Scientist: We start with a nanobody against a bacterial cytoplasmic protein, both numbered sequentially along the chain.

Target: MEQAEKTGKKVVLFAFRGDVSCFVHVLLNAIDYREKGYEAKVVLEGEATKLVAQLAKADNPMHALFEKTKALGLFAGVCRACSHVLGSQEACVAEGMVLLDDMHGHPGMARYSEEGYSILIF

Starting nanobody: QVQLQESGGGLVQPGGSLRLSCAASGSISSYLLVGWYRQPPGKQREWVATIFINGLILYADSVKGRFAISRDNAKNTVYLQMNDLKPEDTAVYYCNAFSEDENSWGQGTQVTVSS

The predicted pose of the binder on its target:
Amino acid sequence: MEQAEKTGKKVVLFAFRGDVSCFVHVLLNAIDYREKGYEAKVVLEGEATKLVAQLAKADNPMHALFEKTKALGLFAGVCRACSHVLGSQEACVAEGMVLLDDMHGHPGMARYSEEGYSILIF
Amino acid sequence: QVQLQESGGGLVQPGGSLRLSCAASGSISSYLLVGWYRQPPGKQREWVATIFINGLILYADSVKGRFAISRDNAKNTVYLQMNDLKPEDTAVYYCNAFSEDENSWGQGTQVTVSS
């Protein structure tokens, strides 16, 4: 499969909600952005950090999409503070997620703005 | 809940082809995904292929290039075209449709690849 040429455009998708159907759209858009030549990243925040354990299960209908997103290297990481408080951190680490904490234990958005990313929040 | 009915299974020789159908009792155009799974004799059910609401298609490595998933929203049917079949493709094949409030499975159709 031939990928589109890079556009120089950058997008980061912050997923806050723990709603699986919402998260499916986050991952579908991240892949679509990548296929269209964007530098795309997905950051898991809040309740979305709890989805990792569910999606890691091989019998979950979303498992293949989750694994595809990981294989494409699209996950920037998960919020250290939120995953700790919500009890999802061990599962996130087991799935190879980077724990992000540059803004007092949370992934900061301003850093992405300064690096030229468009920021999408879900 | 949507009812799913698989069909098109049967006995085929190695190298042969089969086309499986998954007919839904209602609209499938709003489902986030529709997928095929299979359960080989004495093994756990394994994922085969999925088509997502936006048209993205994913395949298990073991079937890439041999199987093709497609859907016809007007007929509320998803297909699995299986080519170059091998004995290891022998399994009961299941259709799955998933949405926010629904995770529906069919009853399965047997595919046997044997000389």

How does it sit?

Colleague: Every structure and binding outcome here is computed, not measured. The nanobody covers a largely helical, hydrophobic patch. Its CDR1 puts L32 on target S21 and L33 on target P61 and M62. In CDR2, F52, N54 and L56 meet target L28, F52 also reaches L65, and L58 lies on A64 and K68. Framework W47 touches target A64. In CDR3, F98 covers target V20, P61 and M62, while E100 rests on target S21, near the similarly charged D19.

Scientist: What do L to H at position 32, N to A at 54 and L to W at 58 do to the interaction?

Colleague: They loosen it greatly in the prediction. No reliable pose emerges, so we cannot tell which change is responsible.

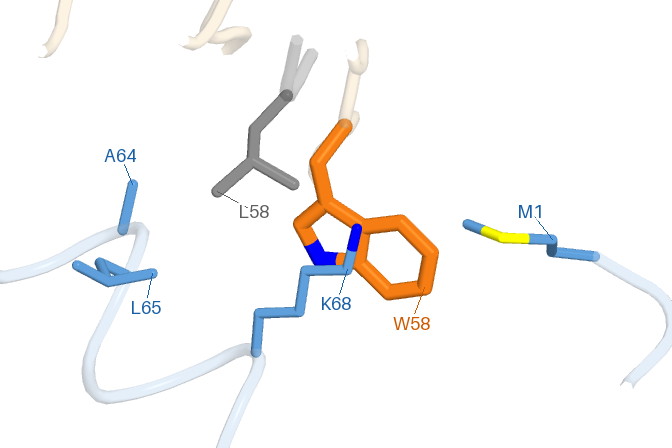
L to W at 58 near target A64, L65 and K68, with the old side chain gray, the new orange and target residues blue. In every panel, a dashed line is a polar contact in that particular model; a bond that most other predictions lack is treated as absent in the text.

Scientist: How does L to F at position 56 compare with the baseline?

Colleague: It outperforms it in predicted affinity and becomes the baseline. Leucine touched target L28, and phenylalanine reaches I31 too, plausibly covering more hydrophobic surface. Binder L32, F52 and L58 also pick up target V20, V24 and L65 respectively, though E100 stops packing against S21.

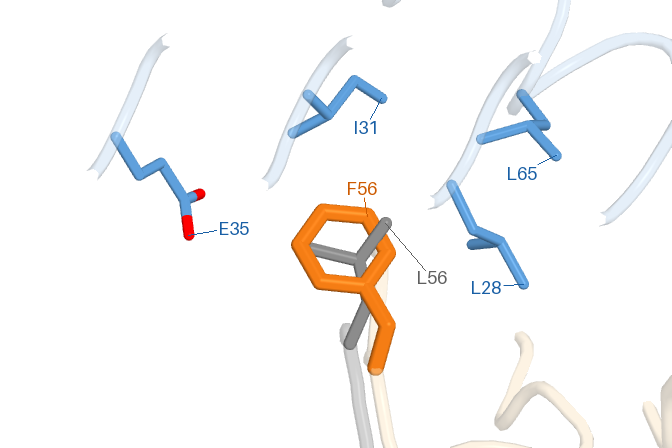
L to F at 56, with target L28 and I31.

Scientist: Verdict on V to N at position 34, F to Y at 56 and L to M at 58?

Colleague: Beneficial, by prediction, and all three carry forward. Tyrosine keeps target L28 and gives up I31, but hydrogen-bonds to K68. Methionine covers target A64, L65 and K68 as leucine did, and neither residue at 34 makes steady contact. The hydrogen bond may help, but the changes share the credit.

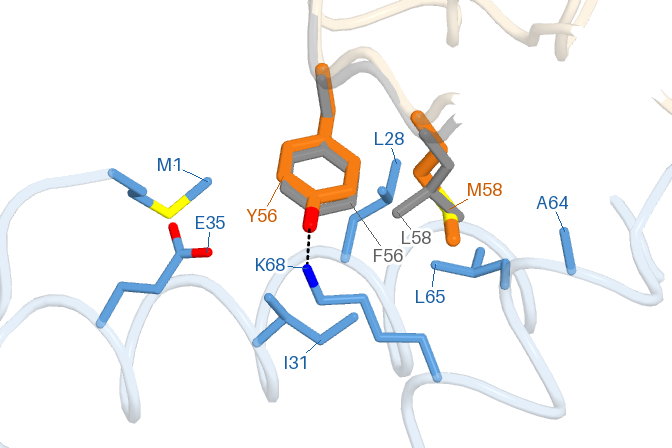
F to Y at 56 and L to M at 58, with target L28, A64, L65 and K68.

Scientist: Which direction does binding move with N to G at position 54?

Colleague: Downward, in the model. Asparagine only grazed target L28, and glycine makes no steady contact. Binder F52 also loses L28, and E100 its hydrogen bond to target S21, so glycine's flexibility may unsettle the fit.

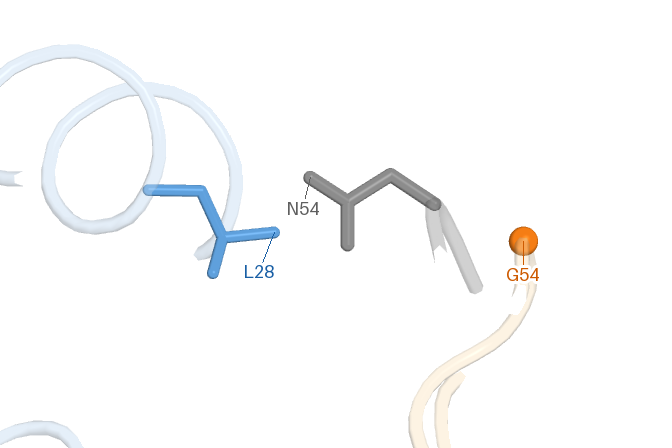
N to G at 54, beside target L28.

Scientist: Classify the variant with L to F at position 32, I to V at 53 and F to Y at 98.

Colleague: Strongly affinity-reducing, as predicted. Residue 32 loses target V20 and V24, keeping S21, and residue 98 loses V20 and M62, keeping P61. Residue 53 skims target H25 either way. Reduced hydrophobic packing is a likely cause.

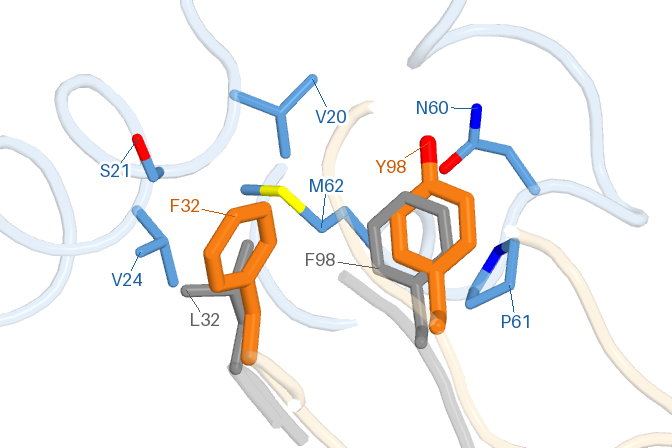
F to Y at 98 and L to F at 32, with target V20, V24, P61 and M62.

Scientist: What happens to the interaction with L to W at position 33, Y to N at 56 and E to Y at 100?

Colleague: It is predicted to loosen sharply, with no dependable pose. In the baseline, L33 packs against target P61 and M62, Y56 bonds to K68, and E100 bonds to S21 and the V20 and S21 backbone. All are disturbed together.

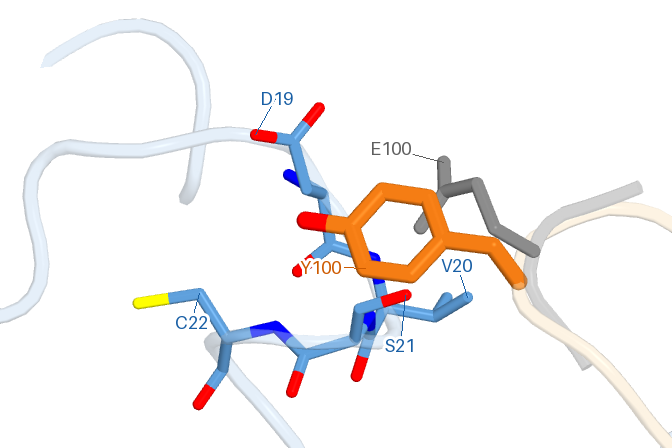
E to Y at 100 near target D19, V20 and S21, with the variant overlaid on the earlier pose.

Scientist: How does M back to L at position 58 compare?

Colleague: Predicted affinity matches the baseline closely, and M58 stays. Both cover target A64, L65 and K68, and with leucine binder Y56 also touches I31. This suggests the earlier gain came from position 56, 34 or both.

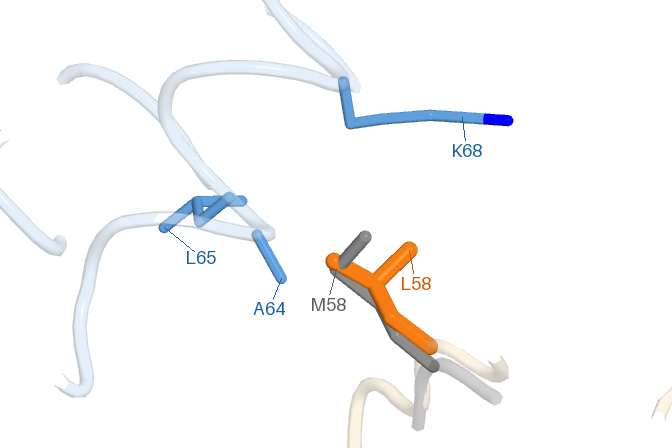
M to L at 58, with target A64, L65 and K68.

Scientist: Verdict on I to K at position 53, E to N at 100 and N to Y at 103?

Colleague: Very detrimental, the model says. Tyrosine keeps target P61 and adds a hydrogen bond to N60, but residues 53 and 100 lose steady contact. Binder L32 and F98 lose target V20 and P61 respectively, and binder D101 nears the negative D19. The new bond apparently cannot compensate.

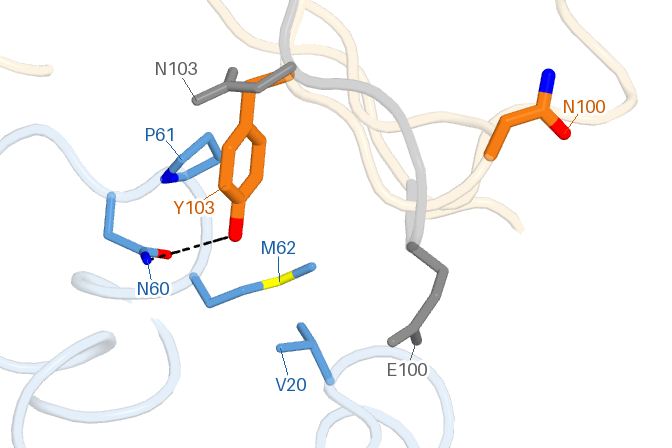
E to N at 100 and N to Y at 103 near target V20, N60 and P61, with the old binder overlaid on the new pose.

Scientist: Which way does binding move with L to F at position 32 alone?

Colleague: Steeply downward, by prediction. Leucine touched target V20, S21 and V24, whereas phenylalanine keeps only S21, and binder L33 loses target M62. A rigid ring seems to fit this spot poorly, and could by itself explain the earlier drop involving this change.

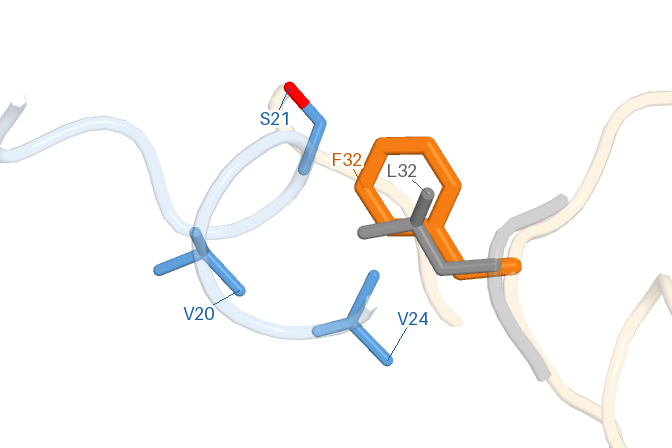
L to F at 32, with target V20, S21 and V24.

Scientist: How would you classify L to S at position 33, I to F at 53 and Y to F at 56?

Colleague: Affinity-reducing, in the model. F53 gains packing on target H25 and L28, and binder F52 reaches M62. But the small, polar S33 hardly reaches target P61 and M62, F56 touches K68 without a hydrogen bond, and binder L32 loses V24. The losses seem to outweigh the gains.

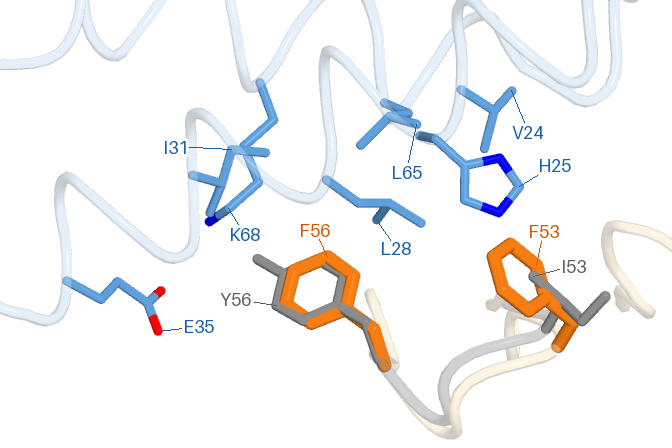
Y to F at 56 and I to F at 53, with target H25, L28 and K68.

Scientist: What does S to K at position 99 do to the interaction?

Colleague: It loosens the modelled interaction. Serine brushed target V20, and lysine finds no steady partner. Binder L32 loses V20, and E100 leaves target D19 as binder D101 approaches it, hinting that CDR3 shifts.

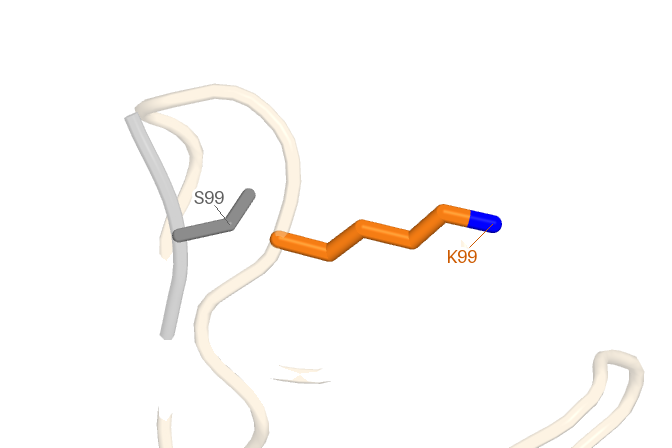
S to K at 99, with no target residue close enough to draw.

Scientist: How does E to D at position 100 compare with the baseline?

Colleague: It falls far short in predicted affinity. Aspartate keeps the hydrogen bonds to target V20 and S21, but packs against S21 instead of D19 and V20, and binder N103 loses target P61. Glutamate's extra reach seems to matter more than its proximity to D19's negative charge.

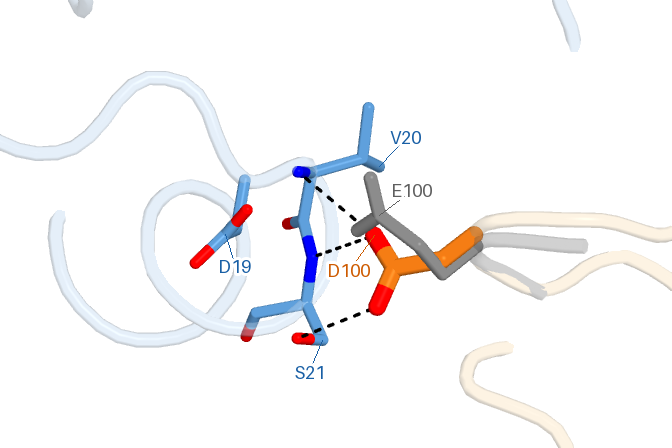
E to D at 100, with target D19, V20 and S21.

Scientist: Verdict on F to W at position 52, Y to F at 56 and F to V at 98?

Colleague: Predicted to be highly detrimental. Tryptophan adds target M62 to V24, L28 and L65, but F56 cannot hydrogen-bond to K68, and the smaller V98 loses V20. Binder L32 and E100 also lose contacts with V20, so that end of the site may be poorly held.

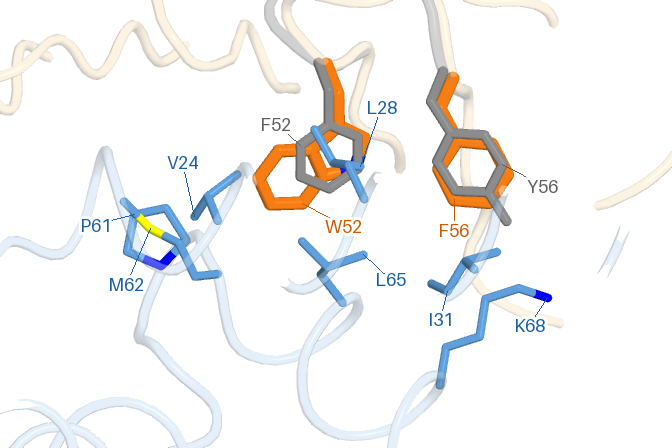
F to W at 52 and Y to F at 56, with target L28, M62, L65 and K68.

Scientist: Which direction does binding take with Y to R at position 56?

Colleague: Downward, as computed. Arginine keeps target L28 and forms a salt bridge with E35, but places a positive charge beside K68, where tyrosine made a hydrogen bond. Repulsion and the missing ring may cost more than the bridge returns.

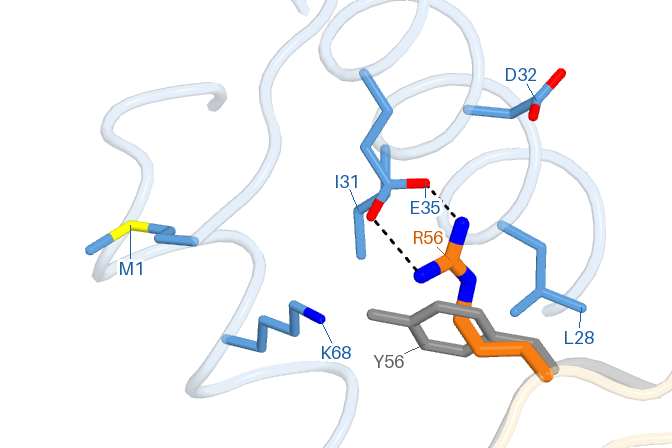
Y to R at 56, with target L28, E35 and K68.

Scientist: Classify L to N at position 33, M to L at 58 and E to D at 100.

Colleague: Strongly affinity-reducing, by prediction. N33 only skims target P61 and M62, while L58 keeps methionine's contacts. D100 loses target D19 and the V20 backbone bond, and binder N103 again loses P61. Aspartate alone gave a large drop, so asparagine's share is unclear.

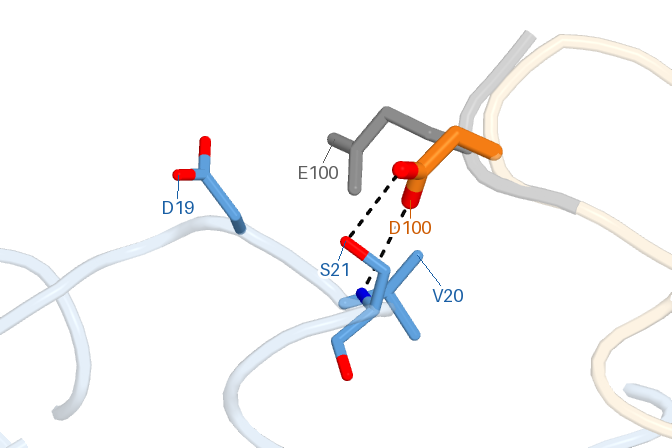
E to D at 100, near target D19, V20 and S21.

Scientist: What do L to F at position 33, N to G at 54 and F to L at 98 do to the interaction?

Colleague: They loosen it severely in the model, leaving no trustworthy pose. Binder L33 and F98 shared target P61 and M62, so resizing both may spoil that fit, and glycine was already unfavorable alone.

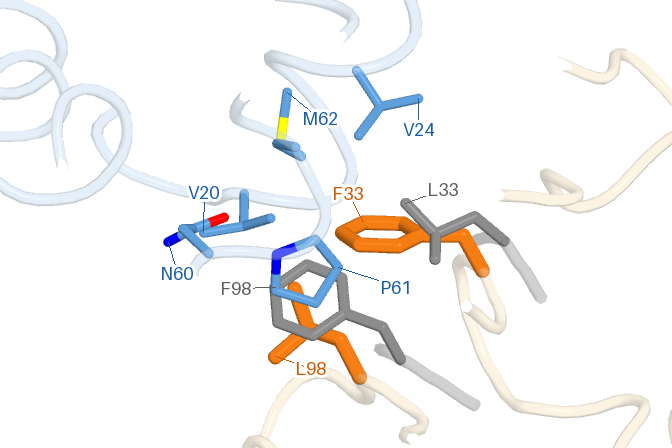
L to F at 33 and F to L at 98, with target V20, P61 and M62.

Scientist: How does the variant with F to L at position 52, F to G at 98 and S to G at 99 compare?

Colleague: Its predicted affinity is far below the baseline's, and its pose is uncertain. It removes the rings covering target V24, L28 and L65 and target V20, P61 and M62. Adjacent glycines may also slacken CDR3.

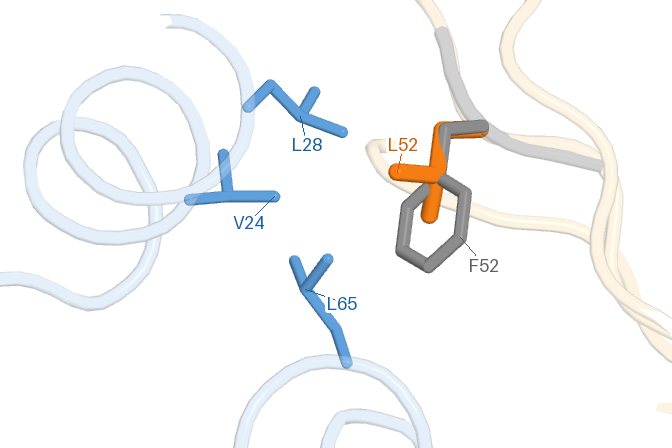
F to L at 52 near target V24, L28 and L65, with the variant overlaid on the earlier pose.

Scientist: Verdict on L to F at position 32, N to E at 54 and N to V at 103?

Colleague: Very detrimental in the prediction, with no convincing pose. N54 had brushed target L28 and N103 had rested on P61, but F32 alone was damaging enough that the other changes cannot be judged.

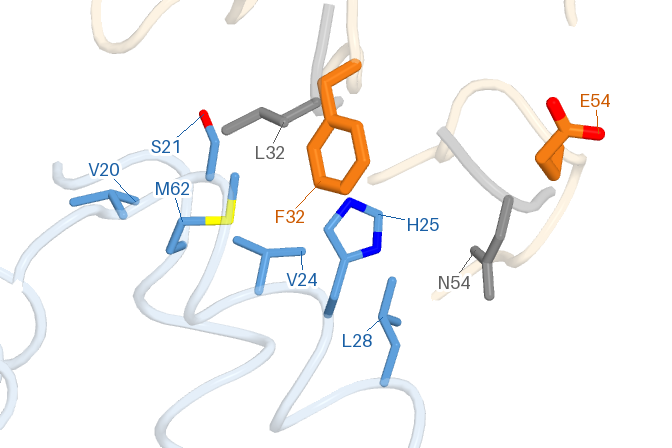
L to F at 32 and N to E at 54, with target V20, S21, V24 and L28.

Scientist: Which way does binding go with S to A at position 99?

Colleague: Sharply downward, by prediction. As with lysine, the light touch on target V20 disappears, binder L32 loses V20, and D101 replaces E100 near target D19. Since small and large replacements both do this, serine's hydroxyl may support the loop. The contacts don't explain why alanine costs more.

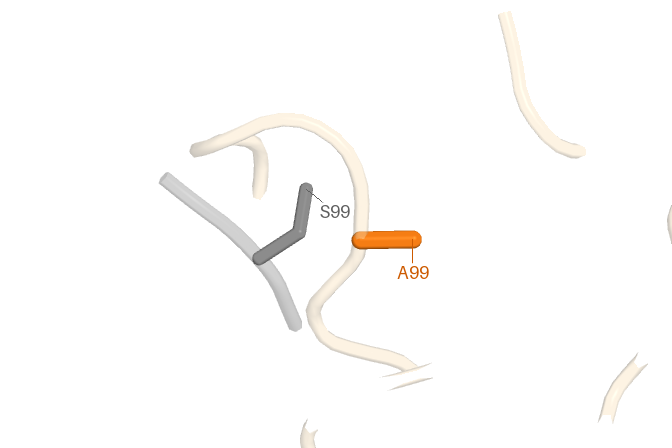
S to A at 99, with no target residue near enough to show.

Scientist: Which design comes out best?

Colleague: The one carrying N34, Y56 and M58, predicted to bind far better than the start, with a confidently modelled interface.

Its sequence: QVQLQESGGGLVQPGGSLRLSCAASGSISSYLLNGWYRQPPGKQREWVATIFINGYIMYADSVKGRFAISRDNAKNTVYLQMNDLKPEDTAVYYCNAFSEDENSWGQGTQVTVSS

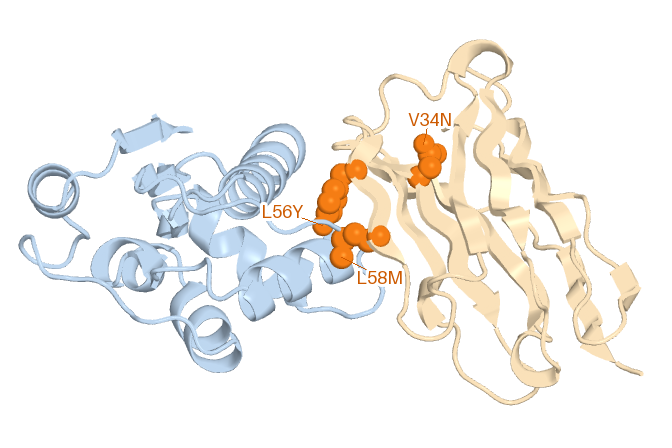
The final complex, with the target pale blue, the binder pale orange and side chains that differ from the start as orange spheres.

Scientist: So what does this target want from a binder?

Colleague: The predictions favor well-fitted hydrophobic packing with hydrogen bonds at its edges. Binder L32 covers target V20, S21 and V24, and F52 covers V24, L28 and L65. Binder L33 and F98 share target P61 and M62, though they, like F52, are never changed alone. Position 56 favors an aromatic ring on target L28, with tyrosine also bonding to K68. Position 58 accepts methionine or leucine on target A64, L65 and K68. Position 100 favors glutamate, long enough to pack on target D19 and V20 while hydrogen-bonding around S21.

They also favor keeping binder N54 and S99, despite their slight contacts. Avoid phenylalanine at 32, glycine at 54, arginine at 56, alanine or lysine at 99 and aspartate at 100, and be wary of trading established packing for a new polar contact.